# Fitting a minibinder to a phosphopantetheine-binding protein

A leucine juts from the start of a helix on our target, a phosphopantetheine-binding protein from Halobacteria. Beyond this greasy knob, the surface turns acidic.

Target sequence: MAESVSDTIQNIIATVTRVDTDEFDGDTHFQDDLDVASLQIVEIAELTIQEVDGVVEIPDDDLVELETVADFTAYVEERAEPKAAN

The starting design is a helical minibinder of 91 residues: SSEELREMRARIKRLLREILEELVEEGDEEGRELLEEFNEEDFEEDEDLKEFMREVYEAVEKREGKSPEMKELQKELRRMYRQFLRMIFNN

A model of the two together, with the target as the first chain:
């Protein structure tokens, strides 16, 4: 029942970009495919920090390297804390 | 707090004016249009100010041959954008 990190990230991206989650996938490029502006990627990052346990900061030096949804998702998954079973 | 947010908004507006005036001084047509919008808007809603900050950042990002001063102002705008988001997301 708990939402996965990937699902959370897809919803965040959809919220910031106003593109439905069924219109993009892991291979989708933020800039070339979704026309994400430089500060929109900052907004996506800050929302991710807010919503994903264990992710406390996404430095600009790291953020510039994350070109696709899959790149961003993998970065976050590597740093996220496992959710406790209820 | 609301006072901290009000102070942040004032700092943001001062920075935006500085950037826009520099763009206009450099002859940037988009900068001139944005400065006109800036002077007409009160940005009552945080979302409106957020959107405007993005428009100004993009206008600066498009420019080639940015002065060191403009590059520094752009970096400062990015920093303030991040701070602003943290304040409005926690309210």

The leucine is the target's L39, and the acids are its E43, E46 and D60. The binder meets them with helices 3 and 4. All structures and binding outcomes here come from a prediction model, with nothing measured in an assay. Each trial makes substitutions in the template, the best binder so far.

## Trial 1: R78Y and L85V

The binder's R78 touches target L39 and forms a salt bridge with D60, while L85 rests on target V42, E43 and E46. With both substitutions applied, predicted binding is reduced.

Y78 hydrogen-bonds to D60 but offers no charge, and the shorter V85 reaches only E46. Either loss could be responsible.

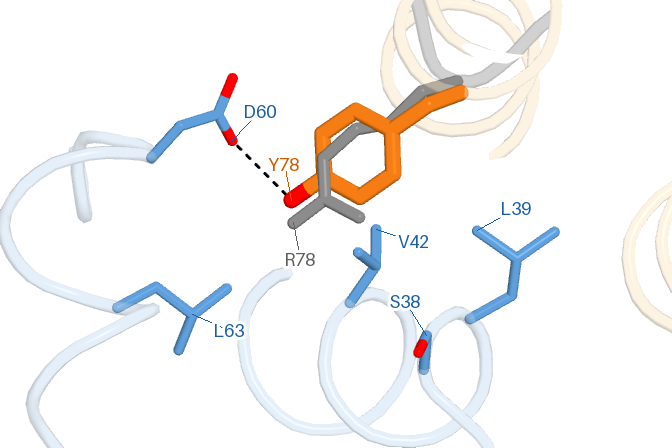
R78Y near target L39, V42 and D60, with the old side chain gray, the new one orange and target residues blue. Only one of the repeated predictions is pictured each time, with dashes for its possible hydrogen bonds; the discussion ignores those that don't recur across predictions.

## Trial 2: R54Q, R78F and F89R

R54 lies against target L39 and Q40 and pairs with E43. R78 pairs with target D60, and F89 covers target E46 and L47. Together, these substitutions give a badly compromised predicted affinity.

R89 gains a salt bridge to E46 but leaves L47, and positions 54 and 78 lose their bridges. The extra hydrophobic contact from F78 apparently cannot compensate.

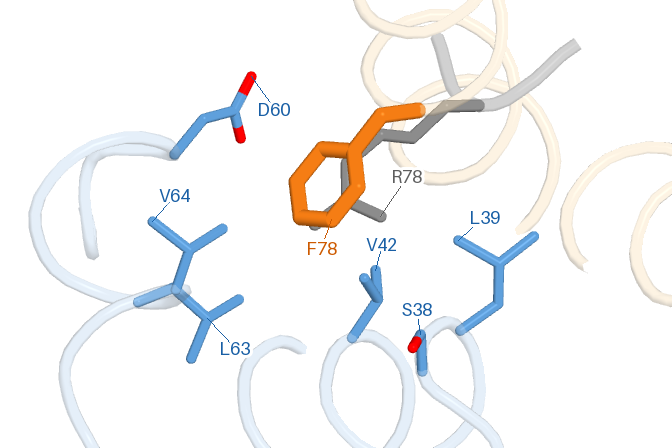
R78F beside target L39, V42, D60 and V64.

## Trial 3: E61F and N90D

E61 hydrogen-bonds to target S38, and N90 to target Q50. With this pair, the computed affinity falls steeply.

F61 leans on the serine but cannot accept its hydrogen bond. D90 loses its contact and adds negative charge near an acidic surface, so both are plausible culprits.

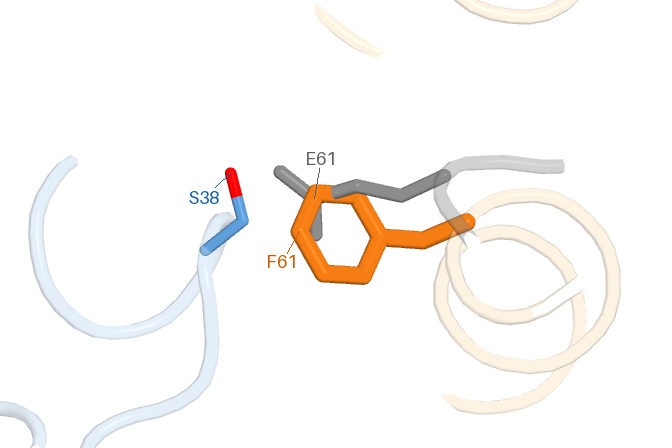
E61F next to target S38.

## Trial 4: Y81D, R86K and F89M

Y81 sits on target L39 and V42, R86 pairs with target E46, and F89 covers E46 and L47. The modelled interaction suffers greatly.

The variant has no reliable placement on the target. Putting aspartate against hydrophobic side chains is the likeliest problem, though it is not tested alone.

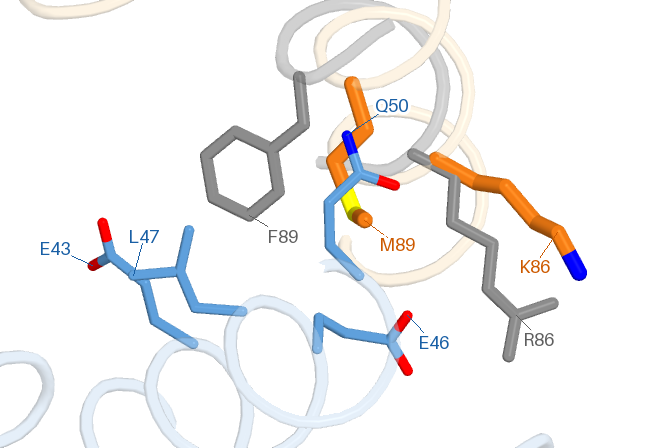
F89M and R86K near target E46, L47 and Q50, with the variant laid onto the earlier design's pose.

## Trial 5: Y57E, R82Y and F89L

Y57 contacts target S38 and L39, R82 bridges target E46 and D60, and F89 reaches target L47. Following these substitutions, the binder is expected to bind far less tightly.

The model cannot settle on a binding mode. Replacing a ring beside L39 with an acid could explain that, as could removing the arginine's positive charge.

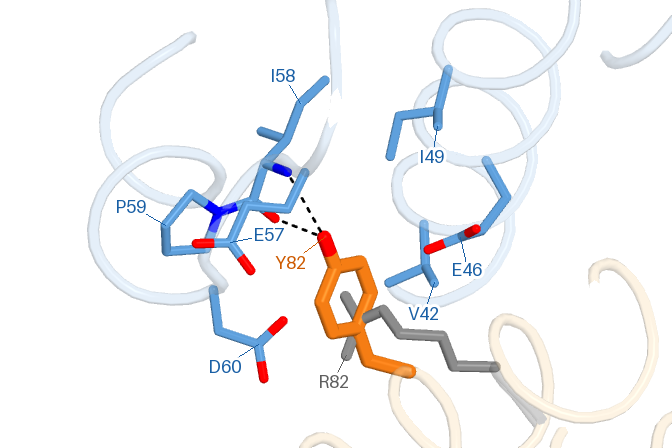
R82Y among target V42, E46 and D60.

## Trial 6: E61Q and R82Y

E61 holds target S38, and R82 ties together target E46 and D60. In the model, this pair appears to compromise binding severely.

Again the docking is uncertain. R82Y is common to this trial and the previous one, suggesting that a neutral ring cannot replace an arginine between two acids, but E61Q may contribute.

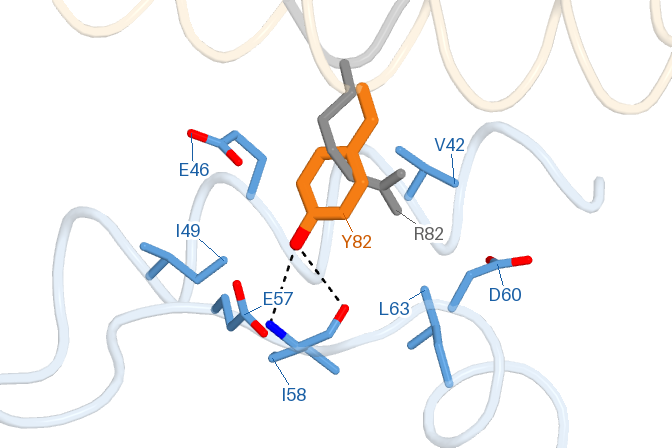
R82Y with target V42, E46, I58 and D60.

## Trial 7: K75P, R78K and Y81F

K75 has no steady target contact. R78 touches target L39 and pairs with D60, and Y81 covers target L39 and V42. With all three applied, predicted binding is enhanced, and this variant becomes the template.

K78 and F81 keep their predecessors' contacts, P75 makes none, and L85 slips off target V42. The contacts do not explain the gain, although dropping tyrosine's hydroxyl may suit the hydrophobic patch.

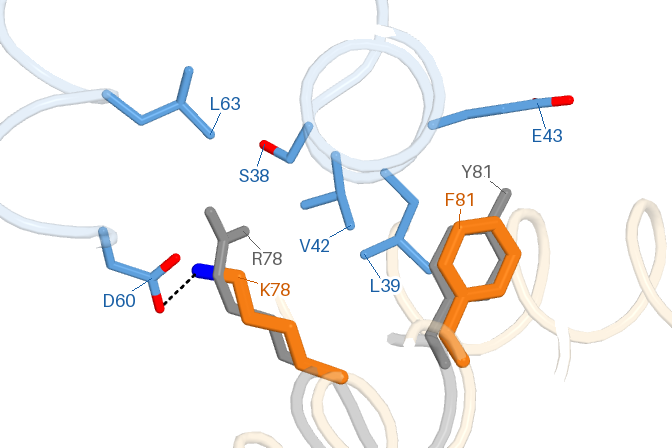
R78K and Y81F beside target L39, V42 and D60.

## Trial 8: E26A and E40A

These binder glutamates, in helices 1 and 2, make no lasting contact with the target. Replacing them leaves the predicted affinity essentially conserved, and the template stays.

The alanines also sit outside the interface, where trimming negative charge seems to matter little.

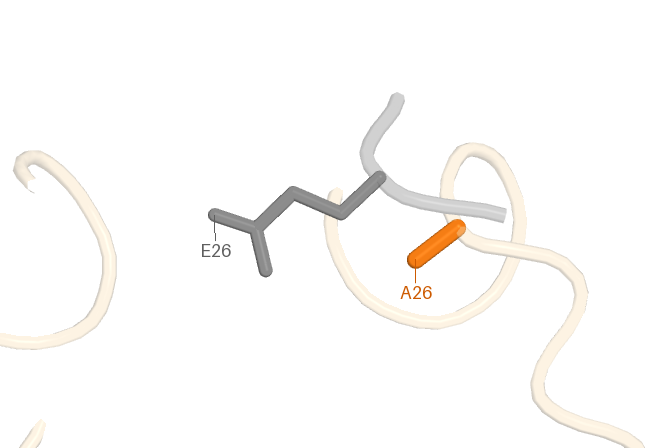
E26A, with no target residue close enough to draw.

## Trial 9: E3R, E44D and F89M

The binder's E3 and E44 are off the interface, while F89 covers target E46 and L47. The computed affinity stays about where it was, so the template is unchanged.

M89 keeps both contacts and also touches target Q50. A flexible hydrophobic chain can apparently do the ring's job.

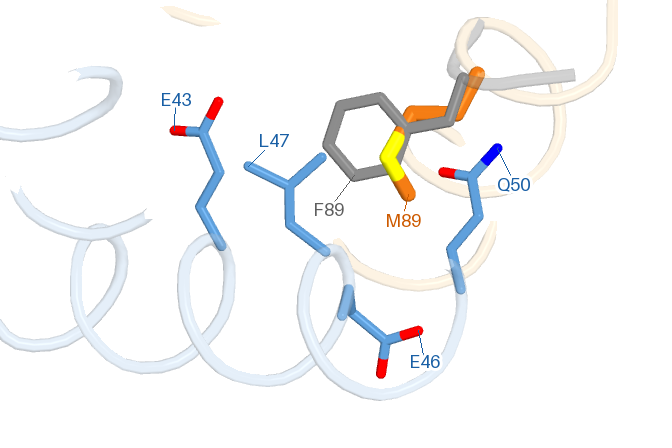
F89M against target E46, L47 and Q50.

## Trial 10: R82N and R86Y

Both arginines form salt bridges with target E46, and R82 also reaches D60. The predicted interaction suffers heavily.

No dependable complex emerges. Neither replacement is charged, which probably leaves the target's acidic patch without enough positive partners.

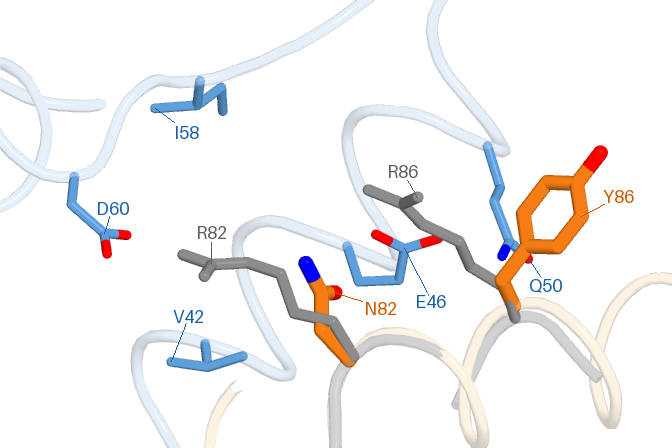
R82N and R86Y near target E46, Q50 and D60.

## Trial 11: R54K, E58A and L85F

In the current template, R54 contacts target L39 and Q40, E58 touches target A37, and L85 lies on target E43 and E46. This variant is expected to bind much less tightly.

K54 pairs with E43 but leaves Q40, A58 loses contact, and F85 extends to target L47. The binder's E51 also ends up near target E43, like charge against like. The bulkier ring may be shifting the fit.

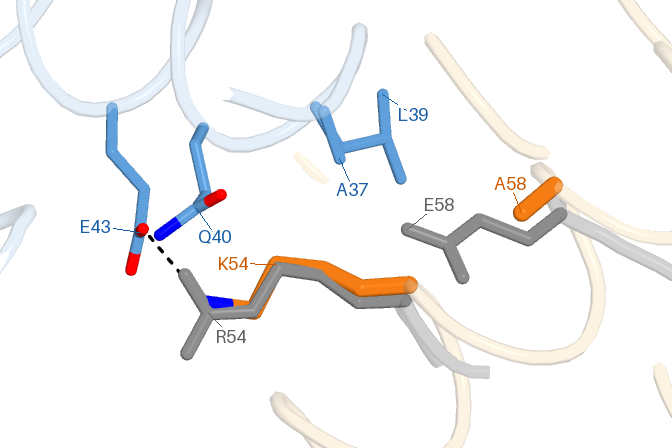
R54K and E58A near target A37, L39, Q40 and E43.

## Trial 12: K78H, F81W and F89R

K78 pairs with target D60, F81 covers target L39 and V42, and F89 covers target E46 and L47. The combination appears to cut predicted binding sharply.

W81 adds a hydrogen bond to the L39 backbone, but H78 trades a salt bridge for a hydrogen bond and R89 touches only target Q50. As in trial 2, both the charge at 78 and the cover over L47 are gone, which may explain the drop.

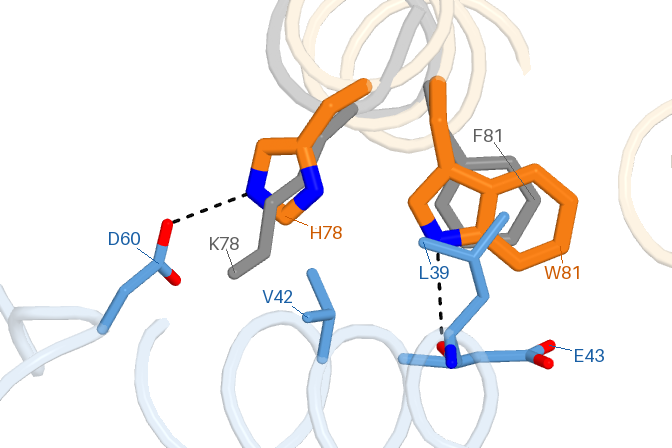
F81W and K78H beside target L39, V42 and D60.

## Trial 13: E58K and E61Q

E58 touches target A37, and E61 hydrogen-bonds to target S38. With these substitutions applied, modelled binding is greatly reduced.

K58 makes no stable contact, and Q61 only grazes the serine. A carboxylate may be the better hydrogen-bond acceptor here, though the charge reversal at 58 could also matter.

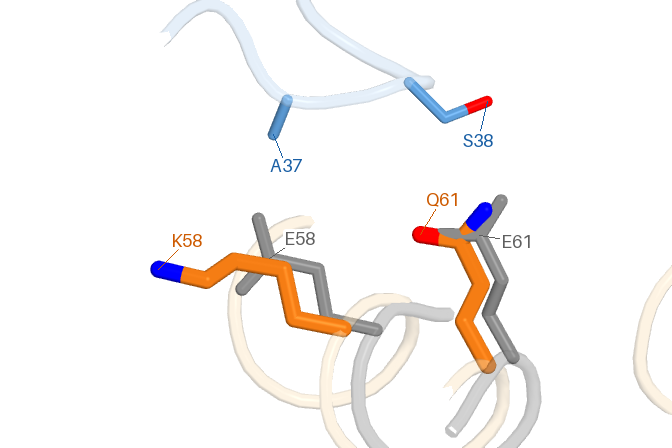
E61Q and E58K near target A37 and S38.

## Trial 14: R54I and E58D

R54 lies along target L39 and Q40, and E58 touches target A37. Introduced together, the substitutions give an improved predicted affinity, and this variant becomes the template.

I54 keeps both contacts, D58 lets go of A37, and the binder's F81 and F89 now reach target E43 and Q50, respectively. A branched hydrocarbon plausibly suits L39 better than arginine does, although neither substitution is tested alone. The A37 contact looks dispensable.

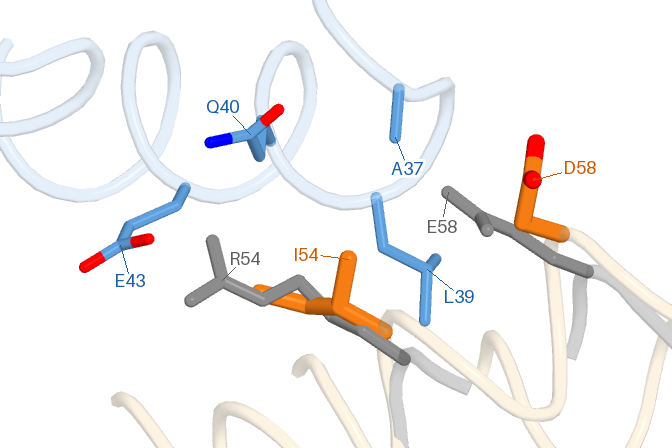
R54I and E58D near target A37, L39 and Q40.

## Trial 15: L35Y and F89M

The binder's L35 is away from the interface, and F89 now spans target E46, L47 and Q50. The computed affinity holds roughly steady, and the template is kept.

Y35 makes no contact. M89 gives up Q50 but retains E46 and L47, which seem to be enough.

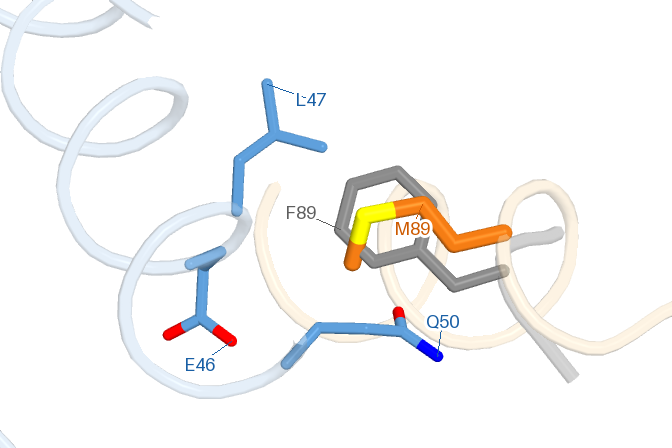
F89M near target E46, L47 and Q50.

## Trial 16: E47L, I54A and Y57W

The binder's E47 just brushes target R18, I54 contacts target L39 and Q40, and Y57 contacts target S38 and L39. The modelled interaction suffers badly.

The binder's new L47 touches nothing on the target, A54 loses Q40, and W57 loses S38. F89 also comes off target E46 and Q50. Shrinking one neighbor of L39 while enlarging another probably upsets the fit.

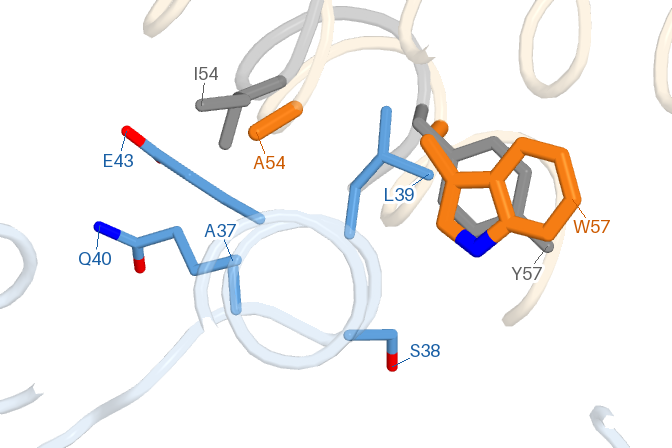
I54A and Y57W around target S38, L39 and Q40.

## Trial 17: A10E, E26A and F89M

A10 and E26, in the binder's first helix, are off the interface, while F89 spans target E46, L47 and Q50. This variant is expected to bind about as tightly as the template, which stays.

M89 preserves all three contacts and the other substitutions add none, consistent with methionine being an even swap.

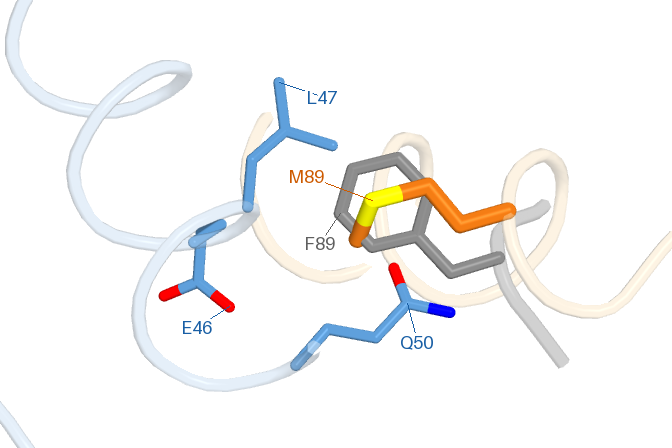
F89M beside target E46, L47 and Q50.

## The final design

The best design overall comes from trial 14 and carries R54I, E58D, K75P, R78K and Y81F. It has a confidently modelled interface and is predicted to bind far better than the start.

Final sequence: SSEELREMRARIKRLLREILEELVEEGDEEGRELLEEFNEEDFEEDEDLKEFMIEVYDAVEKREGKSPEMKELQPELKRMFRQFLRMIFNN

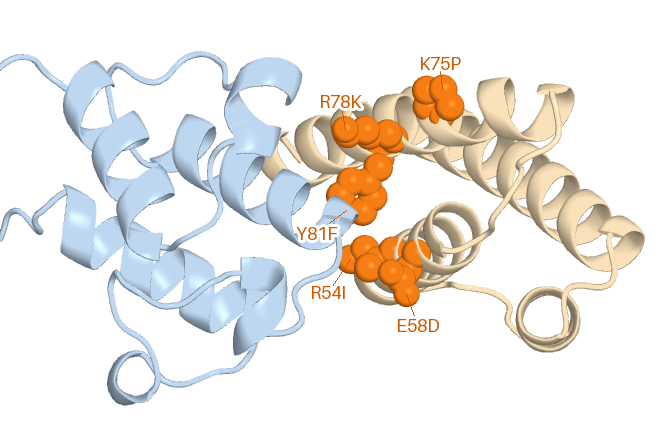
The final complex, with the target pale blue, the binder pale orange and side chains that differ from the start as orange spheres.

## What this target wants

The predictions favor a snug hydrophobic collar around target L39, built from the binder's I54, Y57 and F81. Further along, they favor leucine at binder position 85, and phenylalanine or methionine at 89 to cover target L47.

The target's acids call for positive partners: binder K50 for E43, K78 for D60, R86 for E46, and R82 between E46 and D60. Binder E61 supplies the hydrogen bond to target S38. Every variant that removes the charge at 61, 78 or 82 fares worse.

Substitutions always come in groups here, so individual blame remains an inference. Still, the predictions argue against acids or tryptophans at binder positions 57 and 81, alanine at 54, a smaller or bulkier residue at 85, and arginine at 89.